Designing a minibinder for a VRR-NUC domain-containing protein

The target is a bacterial VRR-NUC domain-containing protein.

Target sequence: MSVPIIPTEHQEQSLVIQYCNLRKIPIFHIPNGSYKSLTARIKSKKEGLKAGVPDLMIPVAKGNYHGLFIEMKRVKNSKVSVQQLKWIELLNKQGYKAIVCYGSSAAIKEIEEYIKEK

Starting binder sequence: MQFTVEQFRAYVREVEELIRKGGRANIQRAERIAIVLNDDVQQYPELQRELDPVLERLFKALFALQ

Here is the predicted structure of the unmutated complex.
Amino acid sequence: MSVPIIPTEHQEQSLVIQYCNLRKIPIFHIPNGSYKSLTARIKSKKEGLKAGVPDLMIPVAKGNYHGLFIEMKRVKNSKVSVQQLKWIELLNKQGYKAIVCYGSSAAIKEIEEYIKEK
Amino acid sequence: MQFTVEQFRAYVREVEELIRKGGRANIQRAERIAIVLNDDVQQYPELQRELDPVLERLFKALFALQ
């Protein structure tokens, strides 16, 4: 391969989804992005789209946790926003496990560890 | 699809070889390639079925790096 492959955040997240599909782990994406169209942005916000909500949810209770939320980040040049931190703190306080994962490998490892918990 | 079918299959073979060679650097490179392949193939069930067994082996290799 003559050109370096540098995955985007979307590509990293897509591998996490495929991992869960292959392992039969329930997972879904929570829309939290901005749309280009002003009309689409207004509609989405009225429908309850919230900036900073974690990207992925695994609705499987383990131990004292009601489920797992994951904020996906690229390995490099990514930053967790104040809104993201506020949602993560709220979710952890409410008995969910909410974590930030830098890259698909980190997320897959955390998911496997979570699912193994009693 | 970003890659031609021939390019996709060549990359799948590269991922398989990197996994077979083993070691952190090879497995990390295999992961980066597989991430892009997985995104590229999503609309093509035939190619996804070719990739999935390789992804299974990659995941095992990633866990073994621990």

All structures and binding outcomes described here are computed, not measured.

The first mutant, Glu56Asp, shortens a side chain on the binder's third helix. Glu56 rests against target Leu22 and forms a salt bridge with target Arg23. Predicted binding is greatly reduced, and the mutant cannot be placed on the target with confidence. Aspartate keeps the negative charge but is one methylene shorter, so it may fall short of these partners, and it is also less favorable in a helix. The starting design remains the incumbent, the best design so far and the parent of the next mutant.

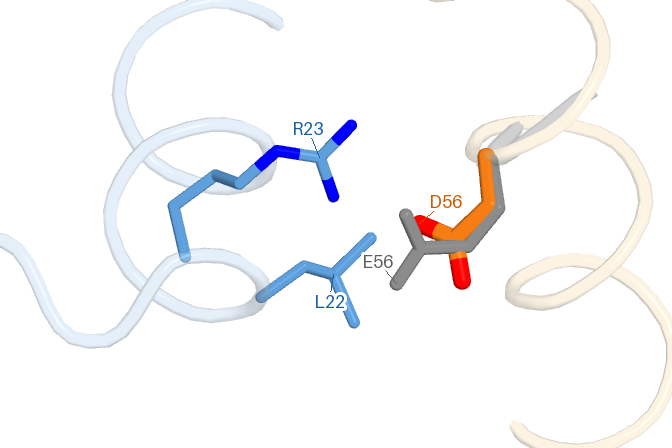
Glu56Asp is overlaid on the earlier design's pose, with the old side chain in gray, the new one in orange, and target Leu22 and Arg23 in blue. The close-ups each come from a single predicted structure, whose polar contacts are dashed; the text follows the consensus of the predictions, so the two can differ.

Phe63Tyr adds a hydroxyl to a ring farther along the same helix, where Phe63 lies against target Tyr19, Ile108 and Glu112. The predicted affinity is far lower, and no reliable bound structure emerges. The site may have no room for a longer side chain with a polar tip, since burying a hydroxyl is costly unless it finds a hydrogen-bond partner.

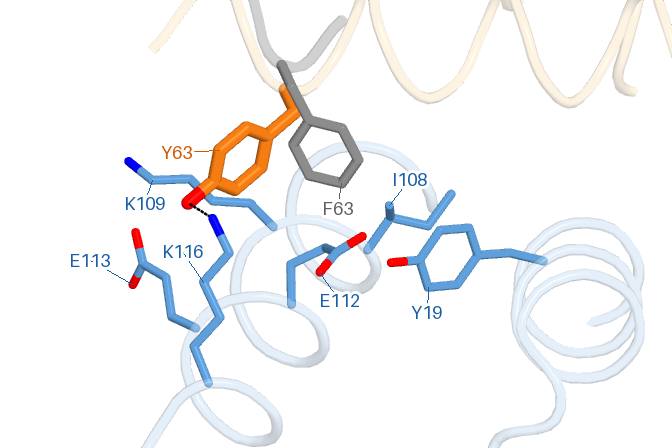
Phe63Tyr is shown with target Tyr19, Ile108, Lys109, Glu112, Glu113 and Lys116.

Phe63Asn replaces that same ring, and its contacts with target Tyr19, Ile108 and Glu112, with a small amide. This sharply reduces predicted binding and leaves the binder's placement uncertain. Tyrosine and asparagine differ widely in size but both add polarity, which suggests that the patch around target Ile108 prefers a nonpolar partner. The incumbent keeps Phe63.

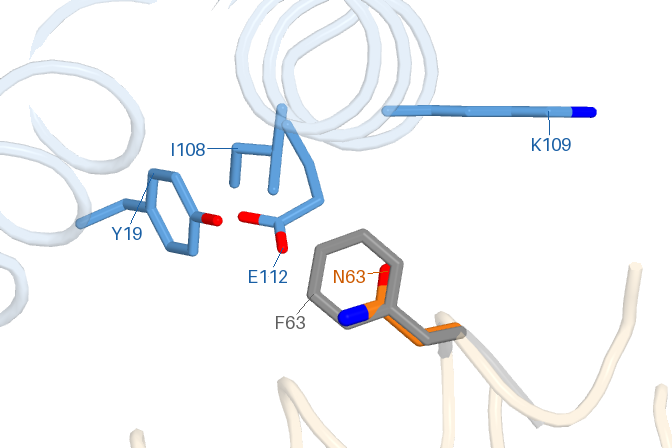
Phe63Asn is overlaid on the earlier design's pose beside target Tyr19, Ile108, Lys109 and Glu112.

On the binder's second helix, Ile33Asp puts a charge in place of a hydrophobic residue that touches target Met1 and Ile5. Predicted binding is essentially unchanged. Asp33 makes no lasting contact with the target, so the isoleucine's packing against the target's N-terminal loop probably contributes little. A tie does not displace the incumbent, and Ile33 stays.

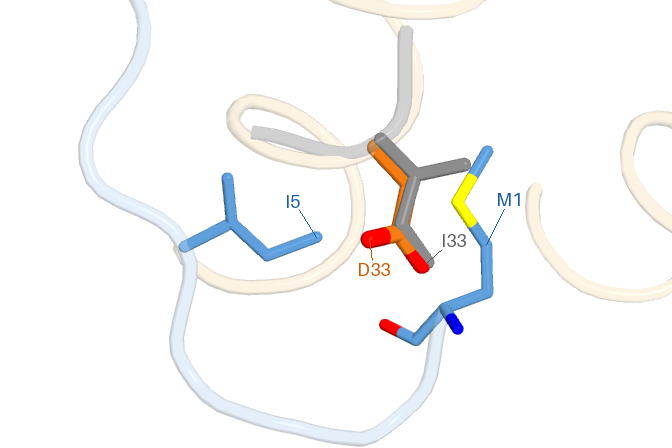
Ile33Asp is shown with target Met1 and Ile5.

Leu55Met exchanges one hydrophobic residue for another on the third helix, where Leu55 sits against target Leu15. The result is a much lower predicted affinity. The modelled complex is too uncertain to supply new contacts or an explanation. One possibility is that branched leucine fits this spot in a way that the longer, more flexible methionine cannot.

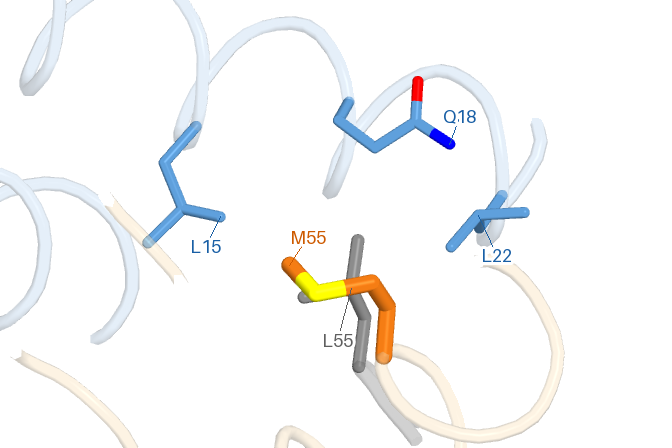
Leu55Met is shown with target Leu15, Gln18 and Leu22.

The next mutant carries Asn38Asp on the second helix. Asn38 hydrogen-bonds to the backbone of target Ser14 and lies against target Leu15 and Gln18. Predicted binding is severely reduced, with no dependable arrangement of the two proteins. Aspartate has nearly the shape of asparagine, but it is charged and its side chain cannot donate a hydrogen bond, and either difference could be responsible.

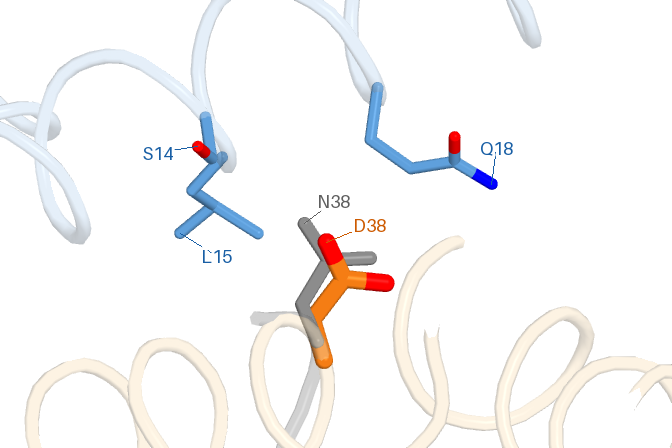
Asn38Asp is shown with target Ser14, Leu15 and Gln18.

One residue along, Asp39Tyr replaces a carboxylate that hydrogen-bonds to target His10 and Gln11 and also packs against the latter. Predicted binding is improved. Tyr39 gives up those hydrogen bonds and lays its side chain against both residues, while binder Ile33 loses touch with target Met1. Exposed hydrogen bonds must compete with water, so covering this surface with a broad ring may be worth more than bonding to it. The Asp39Tyr mutant becomes the incumbent.

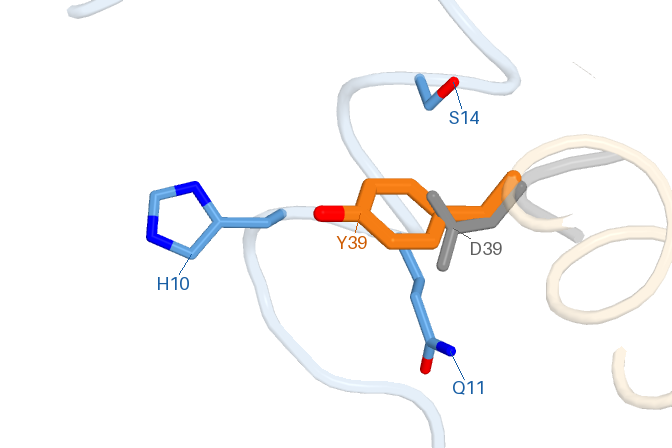
Asp39Tyr is shown with target His10, Gln11 and Ser14.

Gln42Val, a turn farther along the second helix, removes an amide that hydrogen-bonds to target Ser14. Predicted affinity stays about the same. Val42 has no consistent partner on the target, although binder Tyr11 and Ile33 both come to touch target Val3. Either the lost hydrogen bond is worth little or the new packing offsets it. The mutation is not kept.

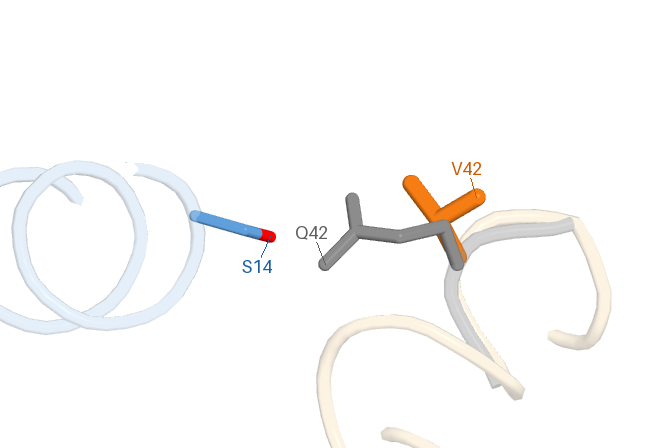
Gln42Val is shown with target Ser14.

Phe3Met alters a loop near the binder's N-terminus, where Phe3 leans on target Met1. The mutation leaves predicted binding about where it was. Met3 does not settle against the target, and binder Tyr11 and Ile33 again reach target Val3. As with Ile33Asp, rearranging contacts with the start of the target chain seems to matter little, and the incumbent stands.

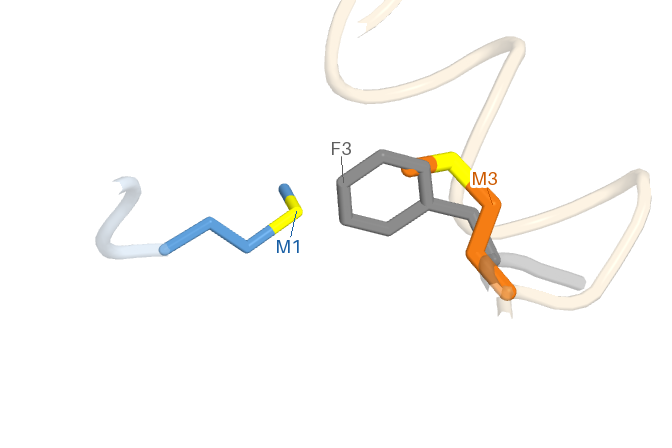
Phe3Met is shown with target Met1.

Arg29Gln takes a positive charge off the second helix, at a residue that only grazes target Met1 and Pro4. There is no appreciable change in predicted affinity. Gln29 just brushes target Met1, and the position is probably too peripheral for this swap to count. Arg29 is retained.

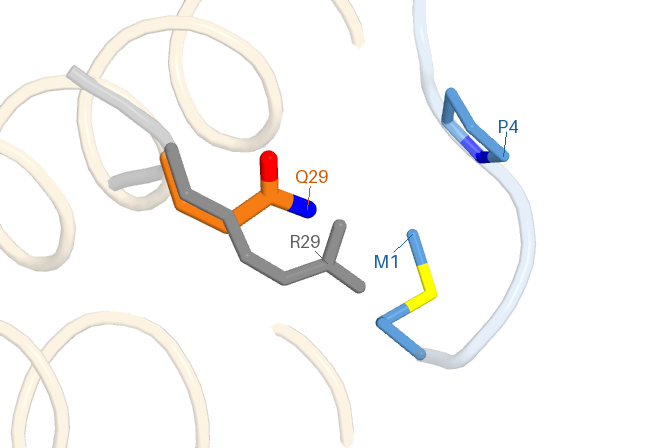
Arg29Gln is shown with target Met1 and Pro4.

Gln42Tyr puts an aromatic ring in place of the glutamine that hydrogen-bonds to target Ser14. Predicted binding is effectively unchanged, and the incumbent keeps Gln42. Tyr42 finds no stable contact. Both valine and tyrosine drop the hydrogen bond without evident cost, so it appears dispensable. The contrast with position 39 suggests that a ring helps only where it has a surface to lie on.

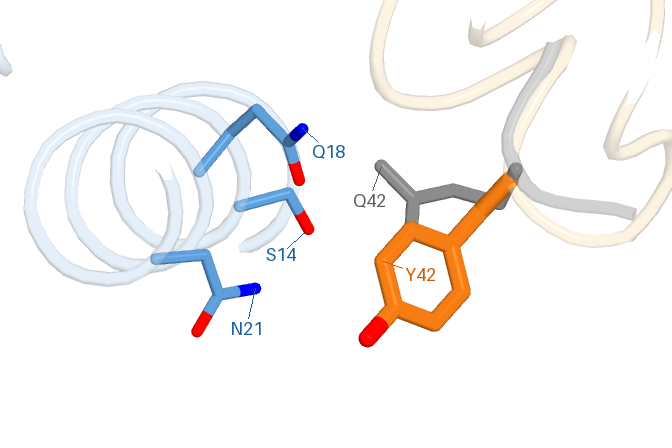
Gln42Tyr is shown with target Ser14, Gln18 and Asn21.

Glu31His changes a residue earlier in the second helix. In the incumbent, Glu31 hydrogen-bonds to the backbone of target Ser105 and sits close to target Glu12, which is also negatively charged. The mutant has a higher predicted affinity. His31 hydrogen-bonds to target Ser104 and rests against Ser105. The likely gain is relief from charge repulsion, achieved with a mostly neutral side chain that can still engage the serines. The new incumbent carries Glu31His and Asp39Tyr.

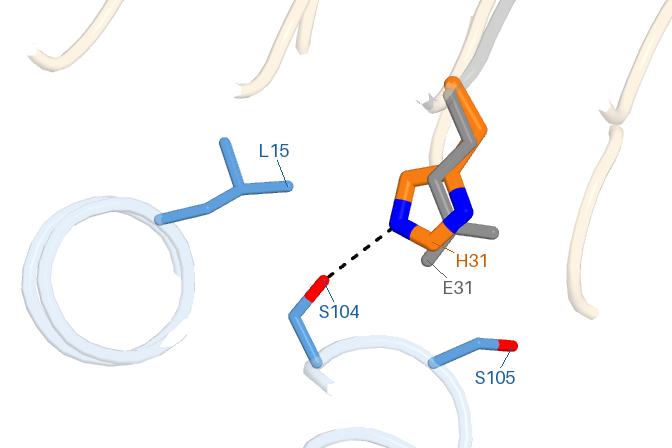
Glu31His is shown with target Leu15, Ser104 and Ser105.

At the binder's C-terminus, Gln66Glu gives a negative charge to a side chain that lies against target Lys109. Predicted binding remains much the same. Glu66 makes no persistent contact despite the opposite charges, while binder Phe63 picks up packing against target Lys109. A chain end may be too mobile and exposed to hold a salt bridge. Gln66 stays.

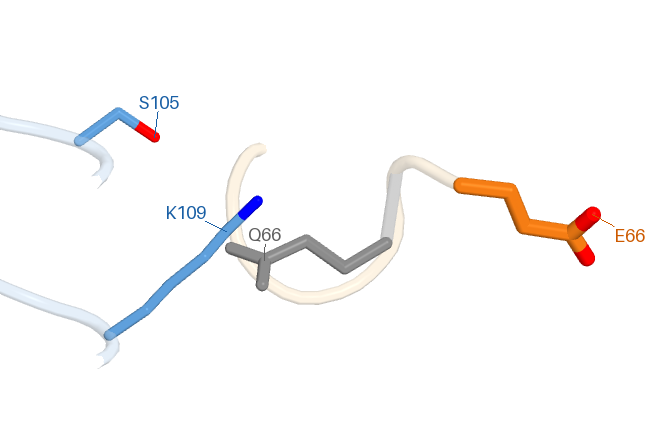
Gln66Glu is shown with target Ser105 and Lys109.

Asn38Asp is now made in the current incumbent, where Asn38 hydrogen-bonds to both the backbone and the side chain of target Ser14 and touches target Leu15 and Gln18. Predicted affinity is far lower. This time the model shows what changes: Asp38 still meets Leu15 and Gln18, but the bonds to Ser14 are gone. New packing of binder His31 against target Ser104, and of binder Val36 against target Pro7, does not compensate. A large loss in both backgrounds points to a need for the neutral, hydrogen-donating amide.

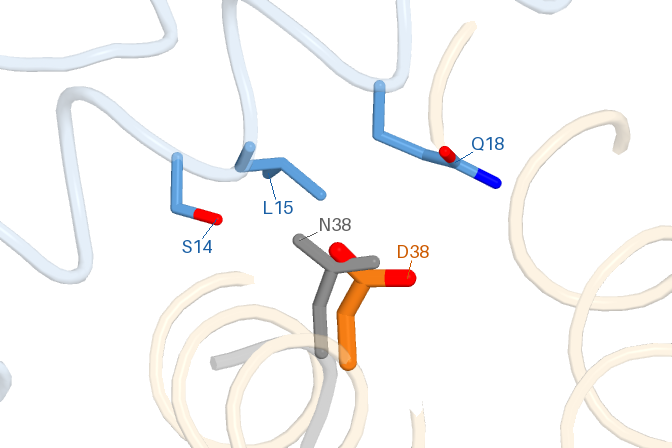
Asn38Asp is shown beside target Ser14, Leu15 and Gln18.

Tyr39Phe removes the hydroxyl from the ring that covers target His10 and Gln11. In predicted affinity, the mutant is about level with the incumbent. Phe39 covers the same residues. Elsewhere, binder Phe63 gains contact with target Lys109, and binder Asn38 loses its bond to the side chain of target Ser14 while keeping the one to the backbone. The benefit at position 39 therefore seems to come from the ring, with the hydroxyl optional. Tyr39 is carried forward.

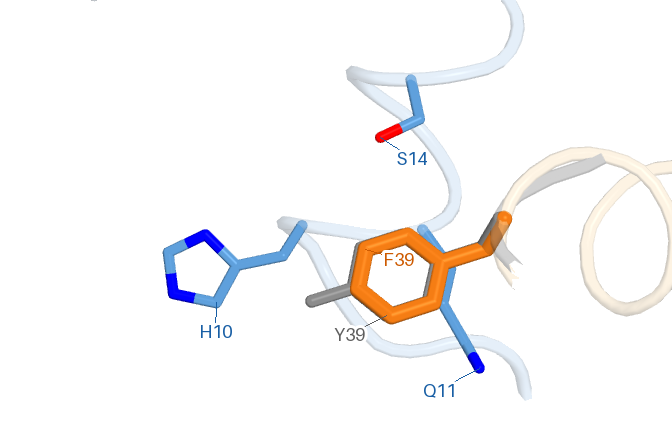
Tyr39Phe is shown with target His10, Gln11 and Ser14.

Phe63Leu substitutes a smaller aliphatic side chain for the ring that contacts target Tyr19, Ile108 and Glu112. This improves predicted binding. Leu63 stays against Ile108 and Glu112, leaves Tyr19 and reaches target Lys109. Unlike tyrosine and asparagine, leucine has a wholly nonpolar side chain, and its shape may fit better than a flat ring among Ile108 and the hydrocarbon stems of its charged neighbors. A position that rejects some mutations can still have room to improve. Phe63Leu joins Glu31His and Asp39Tyr in the incumbent.

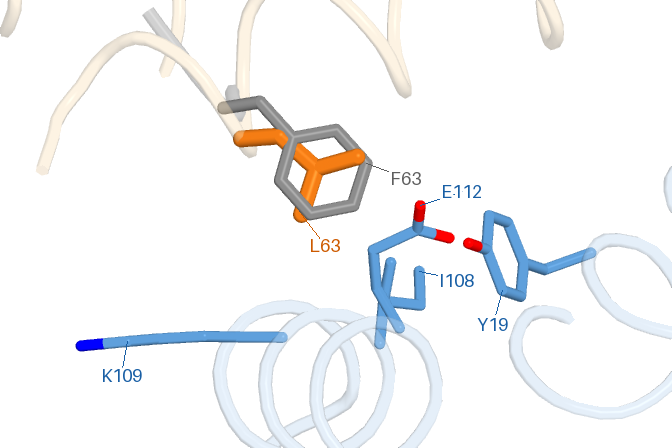
Phe63Leu is shown with target Tyr19, Ile108, Lys109 and Glu112.

Phe59Trp enlarges a ring one turn back on the third helix, where Phe59 nestles among target Leu15, Tyr19 and Ile108. Predicted binding is reduced. Trp59 keeps those partners and extends to target Gln18 and Leu22. Binder His31 gains a hydrogen bond to the backbone of target Ser105, while binder Asn38 loses its bond to the side chain of target Ser14. That bond also disappears in Tyr39Phe at no clear cost, so the contacts alone do not explain the result. The bulkier ring may disturb the fit between the helices, and Phe59 is kept.

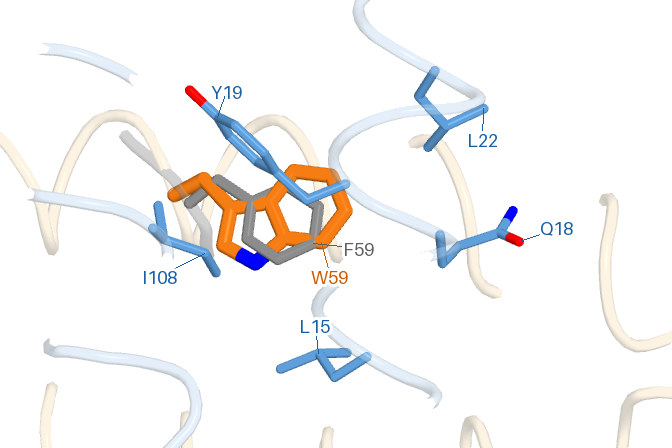
Phe59Trp is shown with target Leu15, Gln18, Tyr19, Leu22 and Ile108.

His31Glu restores the starting residue in place of the histidine that hydrogen-bonds to target Ser104 and touches Ser105. Predicted affinity comes out lower. Glu31 keeps both interactions and adds a bond to the backbone of Ser105, but it is again close to target Glu12, and binder Tyr39 loses a contact with target Ser14. Swapping in both directions supports the inference that repulsion here outweighs the extra hydrogen bonding. His31 remains.

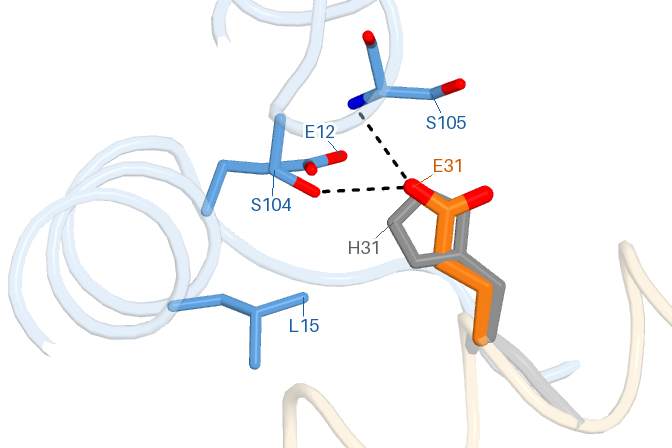
His31Glu is shown with target Glu12, Leu15, Ser104 and Ser105.

The best design overall carries Glu31His, Asp39Tyr and Phe63Leu. Its predicted binding is greatly improved over the starting design, and its interface is modelled with confidence.

Final binder sequence: MQFTVEQFRAYVREVEELIRKGGRANIQRAHRIAIVLNYDVQQYPELQRELDPVLERLFKALLALQ

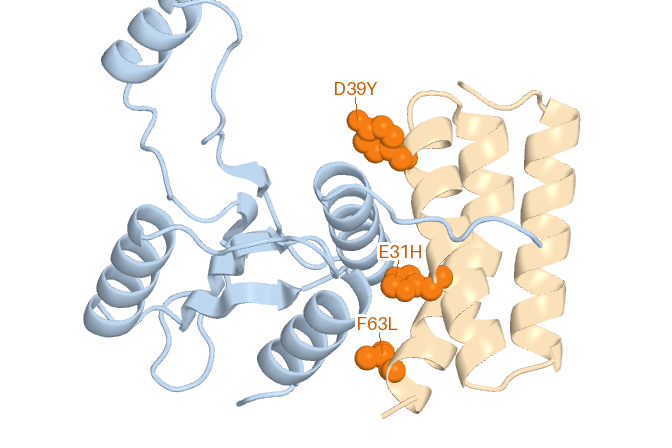
The final complex is shown with the target in pale blue, the binder in pale orange, and the side chains of binder His31, Tyr39 and Leu63 as orange spheres.

The predictions favor a binder whose second and third helices fit closely around target Leu15, Tyr19 and Ile108. Binder Ile35, Leu55, Phe59 and Leu63 supply the nonpolar surface, although Ile35 is untested by mutation. Shape appears to count for more than bulk: leucine is preferred to methionine at 55, phenylalanine to tryptophan at 59, and leucine to phenylalanine at 63, where the more polar tyrosine and asparagine are strongly disfavored.

Around this core, the predictions favor asparagine at binder position 38 to bond with the backbone of target Ser14, an aromatic ring at 39 to cover target His10 and Gln11, and a mostly neutral hydrogen-bonding residue such as histidine at 31. They disfavor a negative charge at 31 or 38. Glutamate is much preferred to aspartate at 56, even though it is not among the final design's steady contacts, and binder Asp52, also untested, engages target Gln18 and Leu22. The mutations tried at binder positions 3, 29, 33, 42 and 66 leave predicted binding about the same, so these look like the places with the most freedom to vary.